# Recognizing a loop and its neighboring strands on a SipL SPOCS domain protein

An aspartate in a loop is the most distinctive residue of this site on the SipL SPOCS domain-containing protein from Paenisporosarcina. It lies in an acidic stretch, beside strands that mix glutamates with aromatic and aliphatic side chains. Its partner here is a 92-residue minibinder. All structures and binding effects described below are predicted by computation, and none has been measured.

Target sequence: MNQVNWKLQEVFYFPESFGVPTNAARIEVKPQVEFQQVKGVSSLYGIYHIAAHVAFQPGECEHHGTSEWVSIEDLDMNGENGYFEYAVPLFVELPPNYVHGKVEPEIHLSDVNASVTDEKTLKVEWSVTCSYELPEPRESSSVEVFTEPVNSTSEENPVVKENVALPFFLSDLKDGYSVYEVK

Starting binder sequence: GKLRIEFTKDPEKTQNAIQRAVREMPIEDVIDALQEQLAEARRESPRFAATFADQQEELAGVRASARGMPDIEVRRELRRLFLRMYFIVALQ

Modelled complex:
């Protein structure tokens, strides 16, 4: 079983008329993933679906917005509580020798957290683990005493952006969205 | 007229449009728009046609269950389906 880990975040800001966000009462982030093989390349495609309940308090936020923050313009408001959803792109390219077999590739999320920043934005963070199986990998035998079961280290598998033809939509994404090649 | 949400290359703009439309428009108009746009996406994308067909079934389930749900919960389900459709369309 091979695993690759990385961390993602998204930062949201809201209309001044709603006031100042306080700590989010509840955040859920869930993967919605499809497996696809295109031109011999196996990939996981989909979204990280964020659902957020945010409590607001009176106050002013002066935001001009930056390209790094996401504007949430409409929320389901009930009094001082707002609800919104947002989708962040999920794309994971599996190694070329991946064979779709008994164990399905999986995306697991952990360490889901939300906090209000000094700029009165809502920062949502989460960690991603992609698990998959390869046919008998050829690995170096120069094994240290660290041949313990691999359980989510990423030091051995650097994140590499590939020169892969992406869907047109992905070419317009903000910095901070990455296509990961899983080795 | 008929509600149609334009899918653009700007994901922030499109997702705000989806959220606004789902919140402000009559539920039946949102359902009809989602049904029509899913059918279009299915026709235009042979690669993802089965995925869009599954989403059409989910929508039919939401419509069938709507009587037993508060309107806000129905709208949340419709928003979720719109977001999923948009992103799959955009991945192409």
């Amino acid at each position: 079983m091979n695993q690759v880990n990385w961390k993602l975040q998204e930062v949201f800001y809201f209309p001044e008329s709603f006031g100042v966000p306080t700590n989010a009462a509840r955040i859920e982030v869930k993967p919605q993933v499809e497996f696809q093989q295109v031109k011999g390349v196996s990939s996981l495609y989909g979204i990280y679906h964020i659902a957020a309940h945010v409590a607001f308090q009176p106050g002013e936020c002066e935001h001009h917005g930056t390209s790094e923050w996401v504007s949430i313009e409409d929320l389901d408001m009930n009094g001082e509580n707002g609800y919104f959803e947002y989708a962040v792109p999920l794309f994971v390219e599996l190694p070329p020798n991946y064979v779709h077999g008994k164990v399905e590739p999986e995306i697991h999320l952990s360490d889901v957290n939300a906090s209000v920043t000094d700029e009165k934005t809502l920062k949502v963070e989460w960690s991603v683990t992609c698990s998959y199986e390869l046919p008998e990998p050829r690995e170096s035998s120069s094994v240290e005493v660290f041949t313990e079961p691999v359980n989510s280290t990423s030091e051995e598998n650097p994140v590499v952006k590939e020169n892969v033809a992406l869907p047109f939509f992905l070419s317009d994404l903000k910095d901070g969205y990455s296509v990961y090649e899983v080795k | 007229g008929k509600l149609r949400i334009e899918f653009t290359k700007d994901p922030e703009k499109t997702q705000n449009a989806i959220q606004r439309a789902v919140r402000e428009m009559p539920i039946e108009d949102v359902i009809d728009a989602l049904q029509e746009q899913l059918a279009e996406a299915r026709r235009e994308s042979p690669r993802f046609a089965a995925t869009f067909a599954d989403q059409q079934e989910e929508l039919a389930g939401v419509r069938a269950s709507a009587r037993g749900m508060p309107d806000i919960e129905v709208r949340r389900e419709l928003r979720r389906l719109f977001l999923r459709m948009y992103f799959i369309v955009a991945l192409q």

Binder helix 1 runs along the loop containing that aspartate, target D74, while helices 3 and 4 meet the strands. Each design is compared with the working design, the best so far, whose mutations it inherits.

## Binder strand 1 and the helix along the acidic loop

L3F is computed to be neutral and is not kept. In binder strand 1, leucine has no stable contact with the target, and the larger phenylalanine only grazes target Y180.

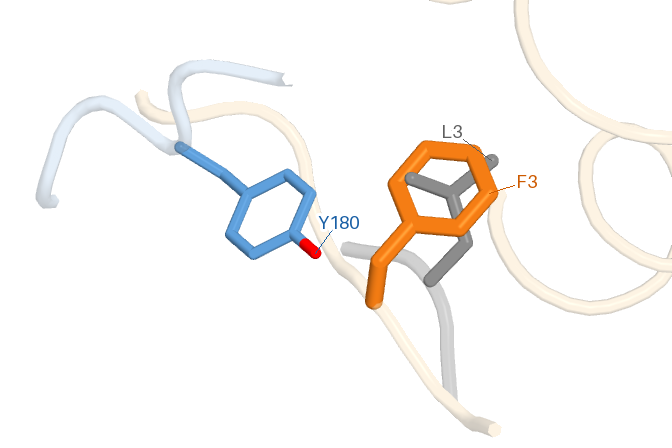
L3F near target Y180, with the old side chain in gray, the new one in orange and the target residue in blue. Here and below, any dashes link polar atoms that lie close in one sampled model; only those that persist from model to model count as bonds in the text.

R20V also leaves predicted binding about level, so arginine stays. Valine replaces a salt bridge from helix 1 to target D74 with simple packing. That bridge seems dispensable, perhaps because binder R23 also pairs with the aspartate.

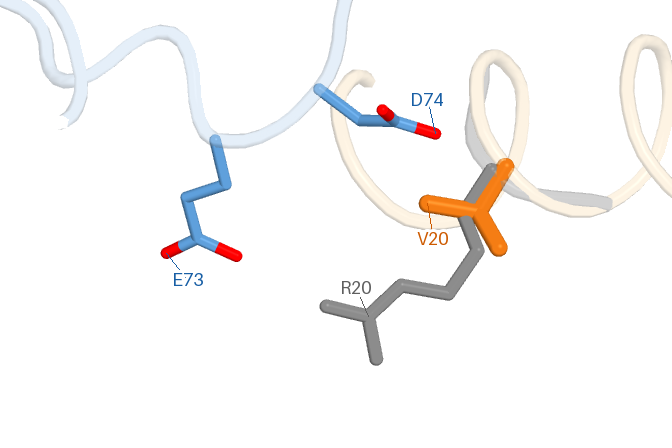
R20V beside target E73 and D74.

Q15I+R76P is computed to be strongly unfavorable and is dropped. Binder Q15 normally hydrogen-bonds to the backbone of target A87, and binder R76 rests against target Y83. The mutant cannot be placed reliably, so its contacts are unknown. Isoleucine has no hydrogen-bonding side chain and proline may distort helix 4, so either could be responsible.

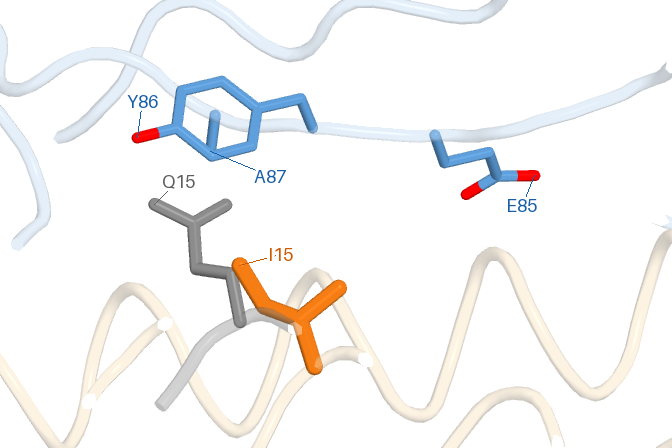
Q15I with target E85, Y86 and A87.

## The face of the target's strands

L3F+D54R+R84Y is computed to be favorable and becomes the working design. Binder F3 touches target E181. In helix 3, an aspartate with no lasting contact gives way to R54, which forms a salt bridge with target E34. In helix 4, Y84 trades arginine's hydrogen bond to target Q32 for one to E34, and lies across target Q32, E34, G46 and I47.

Complementary charge and a broad aromatic surface plausibly suit this patch. Since L3F alone is neutral, the other two mutations are the likelier contributors, though their shares cannot be separated.

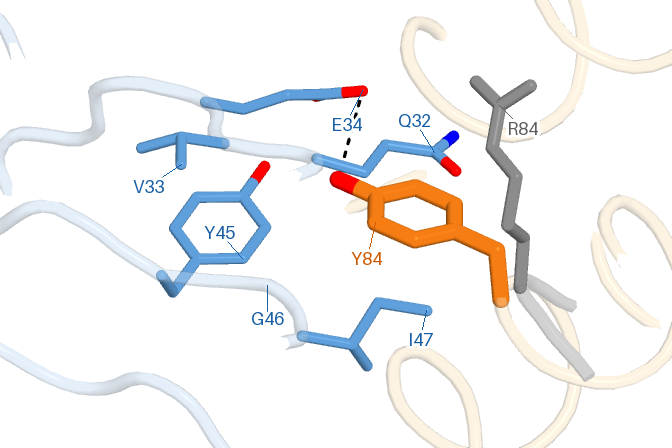
R84Y among target Q32, E34, G46 and I47.

For K2L+Q15M+F48Q, the effect is computed to be unfavorable, and none is retained. Binder position 2 stays out of steady contact. M15 still lies against target Y86 and A87 but loses the backbone hydrogen bond. In a binder loop, Q48 hydrogen-bonds to target Y45, giving up phenylalanine's packing against target Q36 and Y45. Either loss could matter.

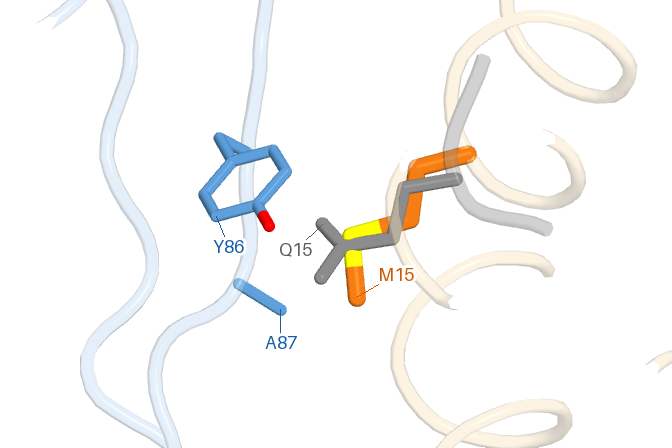
Q15M beside target Y86 and A87.

Q15Y+Q19I+R76Y is computed to be highly unfavorable and is set aside. Binder Y15 hydrogen-bonds to the target backbone at E85 and Y86 instead of A87. Binder I19 touches target E85 but lacks glutamine's bond to its backbone, and position 76 moves from target Y83 to H49, A51 and E85. Binder N16 also loses its bond to target E73, suggesting that the new packing does not make up for disturbed hydrogen bonding along helix 1.

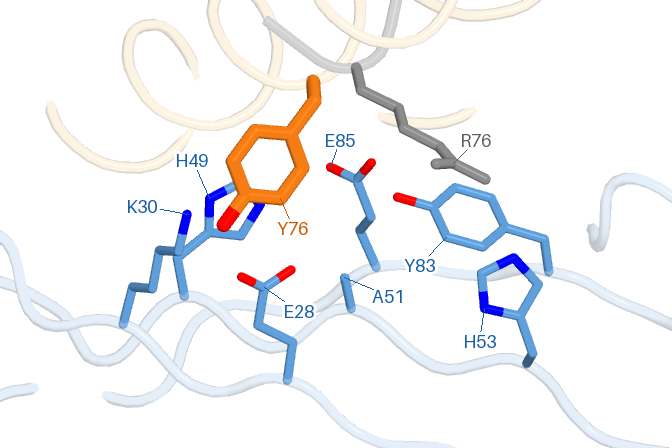
R76Y with target H49, A51, Y83 and E85.

## The target's C-terminal segment and binder helix 1

M25Q is computed to be favorable and joins the working design. Methionine in this binder loop has no steady partner, whereas glutamine rests against target V182. Meanwhile binder E6 gains contact with target Y177, and binder K9 loses its salt bridge to target D175. The gain belongs to this single mutation, although these mixed changes do not clearly explain it.

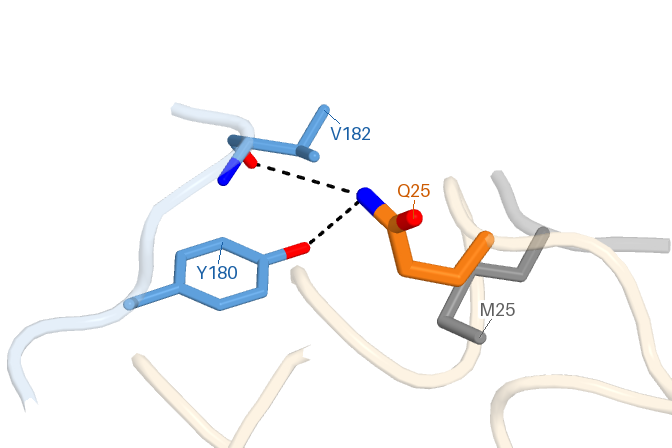
M25Q near target Y180 and V182.

The pair Q15M+N16Y is computed to be strongly unfavorable and is discarded. Binder M15 loses the bond to target A87. Binder Y16 lies against target E73 and D74, without asparagine's bonds to the backbone of S71 and E73. The binder shifts, and its E12 lets go of target S71. The original amides probably hold helix 1 in register by satisfying exposed backbone groups.

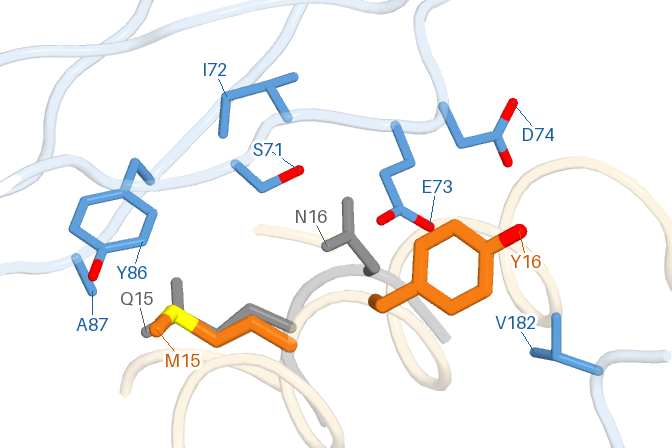
N16Y and Q15M with target S71, E73, D74, Y86 and A87.

With F3A, the change is computed to be sharply unfavorable, so phenylalanine remains. Its ring only brushes target Y180, and losing so light a contact hardly explains the result. The binder also shifts, breaking the salt bridge from its R79 to target E85. Because leucine and phenylalanine perform alike, hydrophobic bulk here may support the binder's own fold.

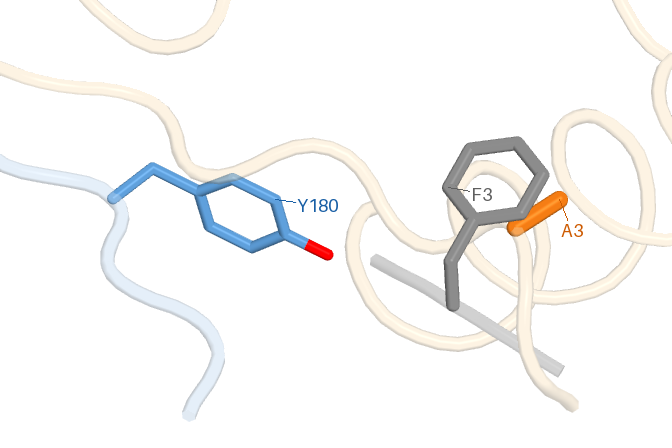
F3A near target Y180.

R4L+P11I+R23Y is computed to be very unfavorable and goes no further. Binder position 4 exchanges packing against target S178 for a glancing contact with Y180, and I11 in helix 1, like the proline, only skims the target. Binder Y23 still touches target D76 but cannot form arginine's salt bridge with D74, and the binder moves. Lost charge pairing is one possible cause among the three mutations.

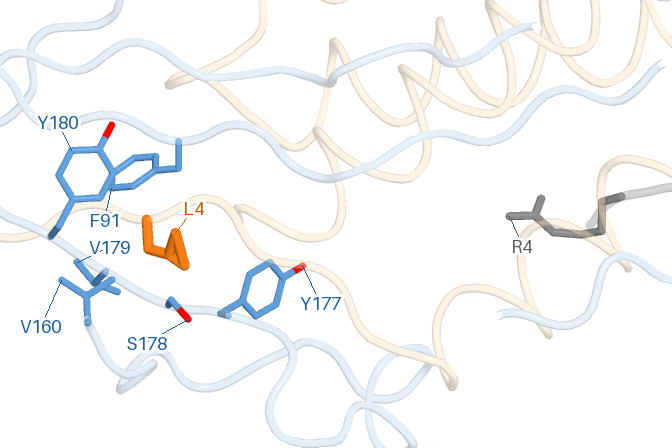
R4L near target Y177, S178 and Y180, with the old binder overlaid on the new pose.

## Binder helix 4 and the target's acidic loop

F87H+A90R is computed to be favorable, and both mutations enter the working design. In helix 4, H87 keeps phenylalanine's packing against target I47 and P89, gives up G46 and F169, and hydrogen-bonds to the backbone of target A87. Binder R90 loses alanine's contact with target F169 and finds no stable replacement as the pose shifts. Histidine may suit this spot by combining a flat ring with a polar nitrogen, but it is not tested alone.

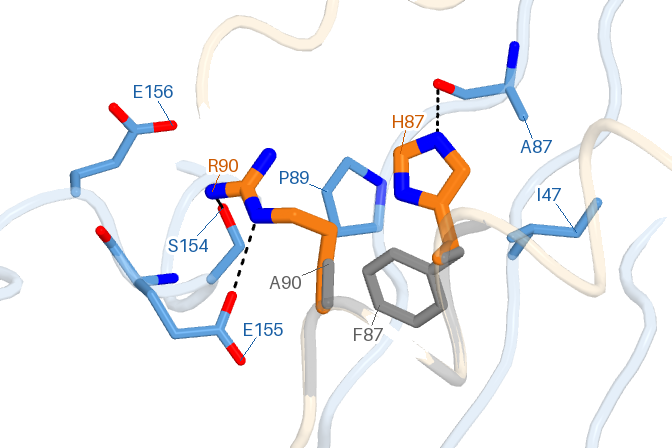
F87H and A90R with target I47, A87, P89 and S154 to E156, with the old binder overlaid on the new pose.

K13E+N16Q+Y84R is computed to be strongly unfavorable and is not adopted. Binder position 13 has no steady contact in either form. The longer Q16 bonds to the target backbone at E73 and D74 rather than S71 and E73. Binder R84 touches only target Q32, losing tyrosine's bond to E34 and its packing against G46 and I47. The binder shifts, plausibly reflecting the altered amide reach, the missing ring or both.

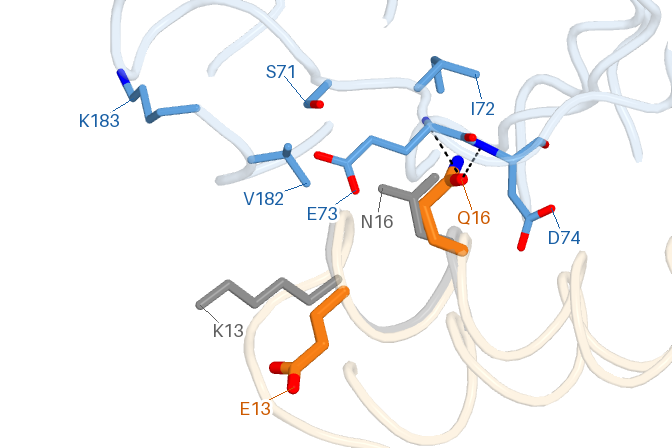
N16Q and K13E with target S71 to D74, V182 and K183.

K13E+R23K is computed to make little difference, leaving the working design as it is. Binder E13 again lacks a partner. Despite a shift in pose, binder K23 preserves the salt bridge with target D74 and bonds to the backbone of target L75, so lysine appears to be an adequate substitute.

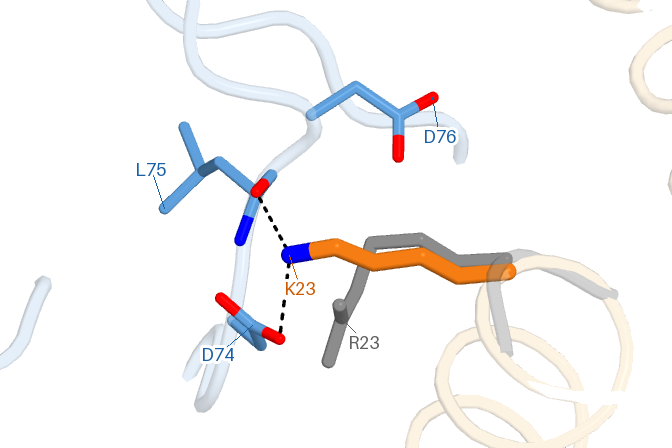
R23K beside target D74, L75 and D76.

R23H is likewise computed to be neutral and is not carried forward. Histidine replaces the salt bridge to target D74 with a hydrogen bond. Arginine, lysine and histidine all offer that aspartate a polar contact, which the modelled tyrosine does not, so such a contact may matter more than a full charge.

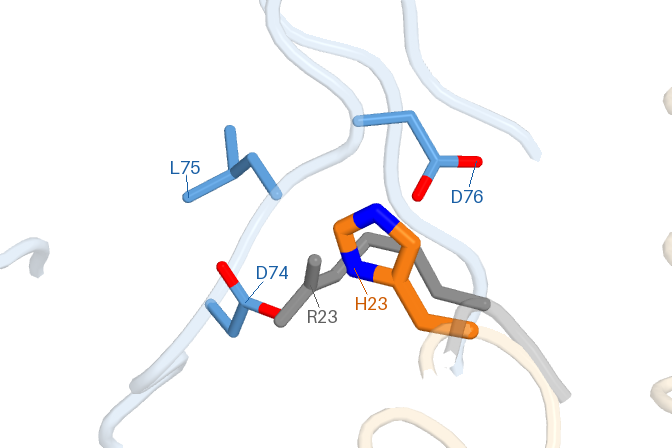
R23H with target D74, L75 and D76.

## Around the target's helix

The combination T14F+R20F+E40Y is computed to be highly unfavorable and is dropped. Binder position 14 stays out of steady contact, while F20 still touches target D74 but loses the salt bridge that arginine now makes with target E73. In helix 2, Y40 reaches target P167, F168 and F169, where glutamate had no stable contact, and the pose shifts. Since valine is tolerated at position 20 in the starting binder, lost charge is an uncertain explanation; the added rings may instead disturb the binder's fold or seating.

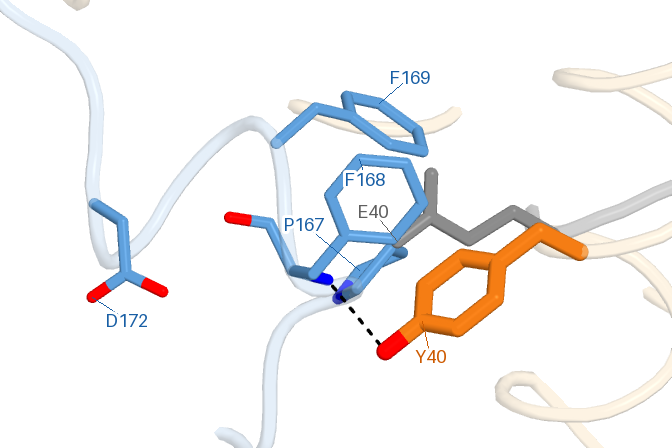
E40Y near target P167, F168 and F169.

R90V is computed to be neutral, and arginine stays. Valine touches target L173, whereas arginine has no steady partner. This tolerance hints that H87 contributes more than R90 to their joint gain.

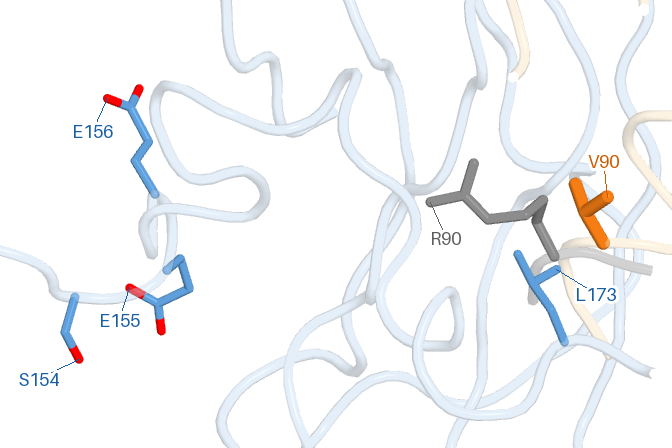
R90V with target S154 to E156 and L173.

## The interface as a whole

The best design carries L3F+M25Q+D54R+R84Y+F87H+A90R. It is computed to be far more favorable than the starting binder, and its interface is predicted with confidence.

Final binder sequence: GKFRIEFTKDPEKTQNAIQRAVREQPIEDVIDALQEQLAEARRESPRFAATFARQQEELAGVRASARGMPDIEVRRELRRLFLYMYHIVRLQ

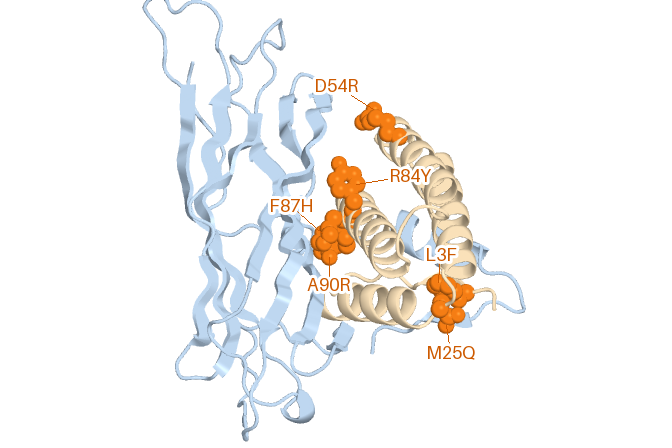
The whole final complex, with the target in pale blue, the binder in pale orange and side chains that differ from the start as orange spheres.

The predictions favor a binder that hydrogen-bonds to this target's backbone. In helix 1, the amides of Q15, N16 and Q19 reach the target loop from S71 to D74 and the strand from E85 to A87. Binder position 23 accepts arginine, lysine or histidine as a partner for target D74.

Across the strands, the favored design pairs binder R54 with target E34 and places rings that both pack and hydrogen-bond at binder positions 84 and 87, though each was introduced alongside other mutations. The predictions also favor glutamine over methionine at binder position 25 and a large hydrophobic residue at 3, while 20 and 90 tolerate valine.

They argue against alanine at binder position 3 and, on the less direct evidence of combined mutations, against replacing the helix 1 amides, putting proline in helix 4 or adding bulky groups at the expense of polar contacts.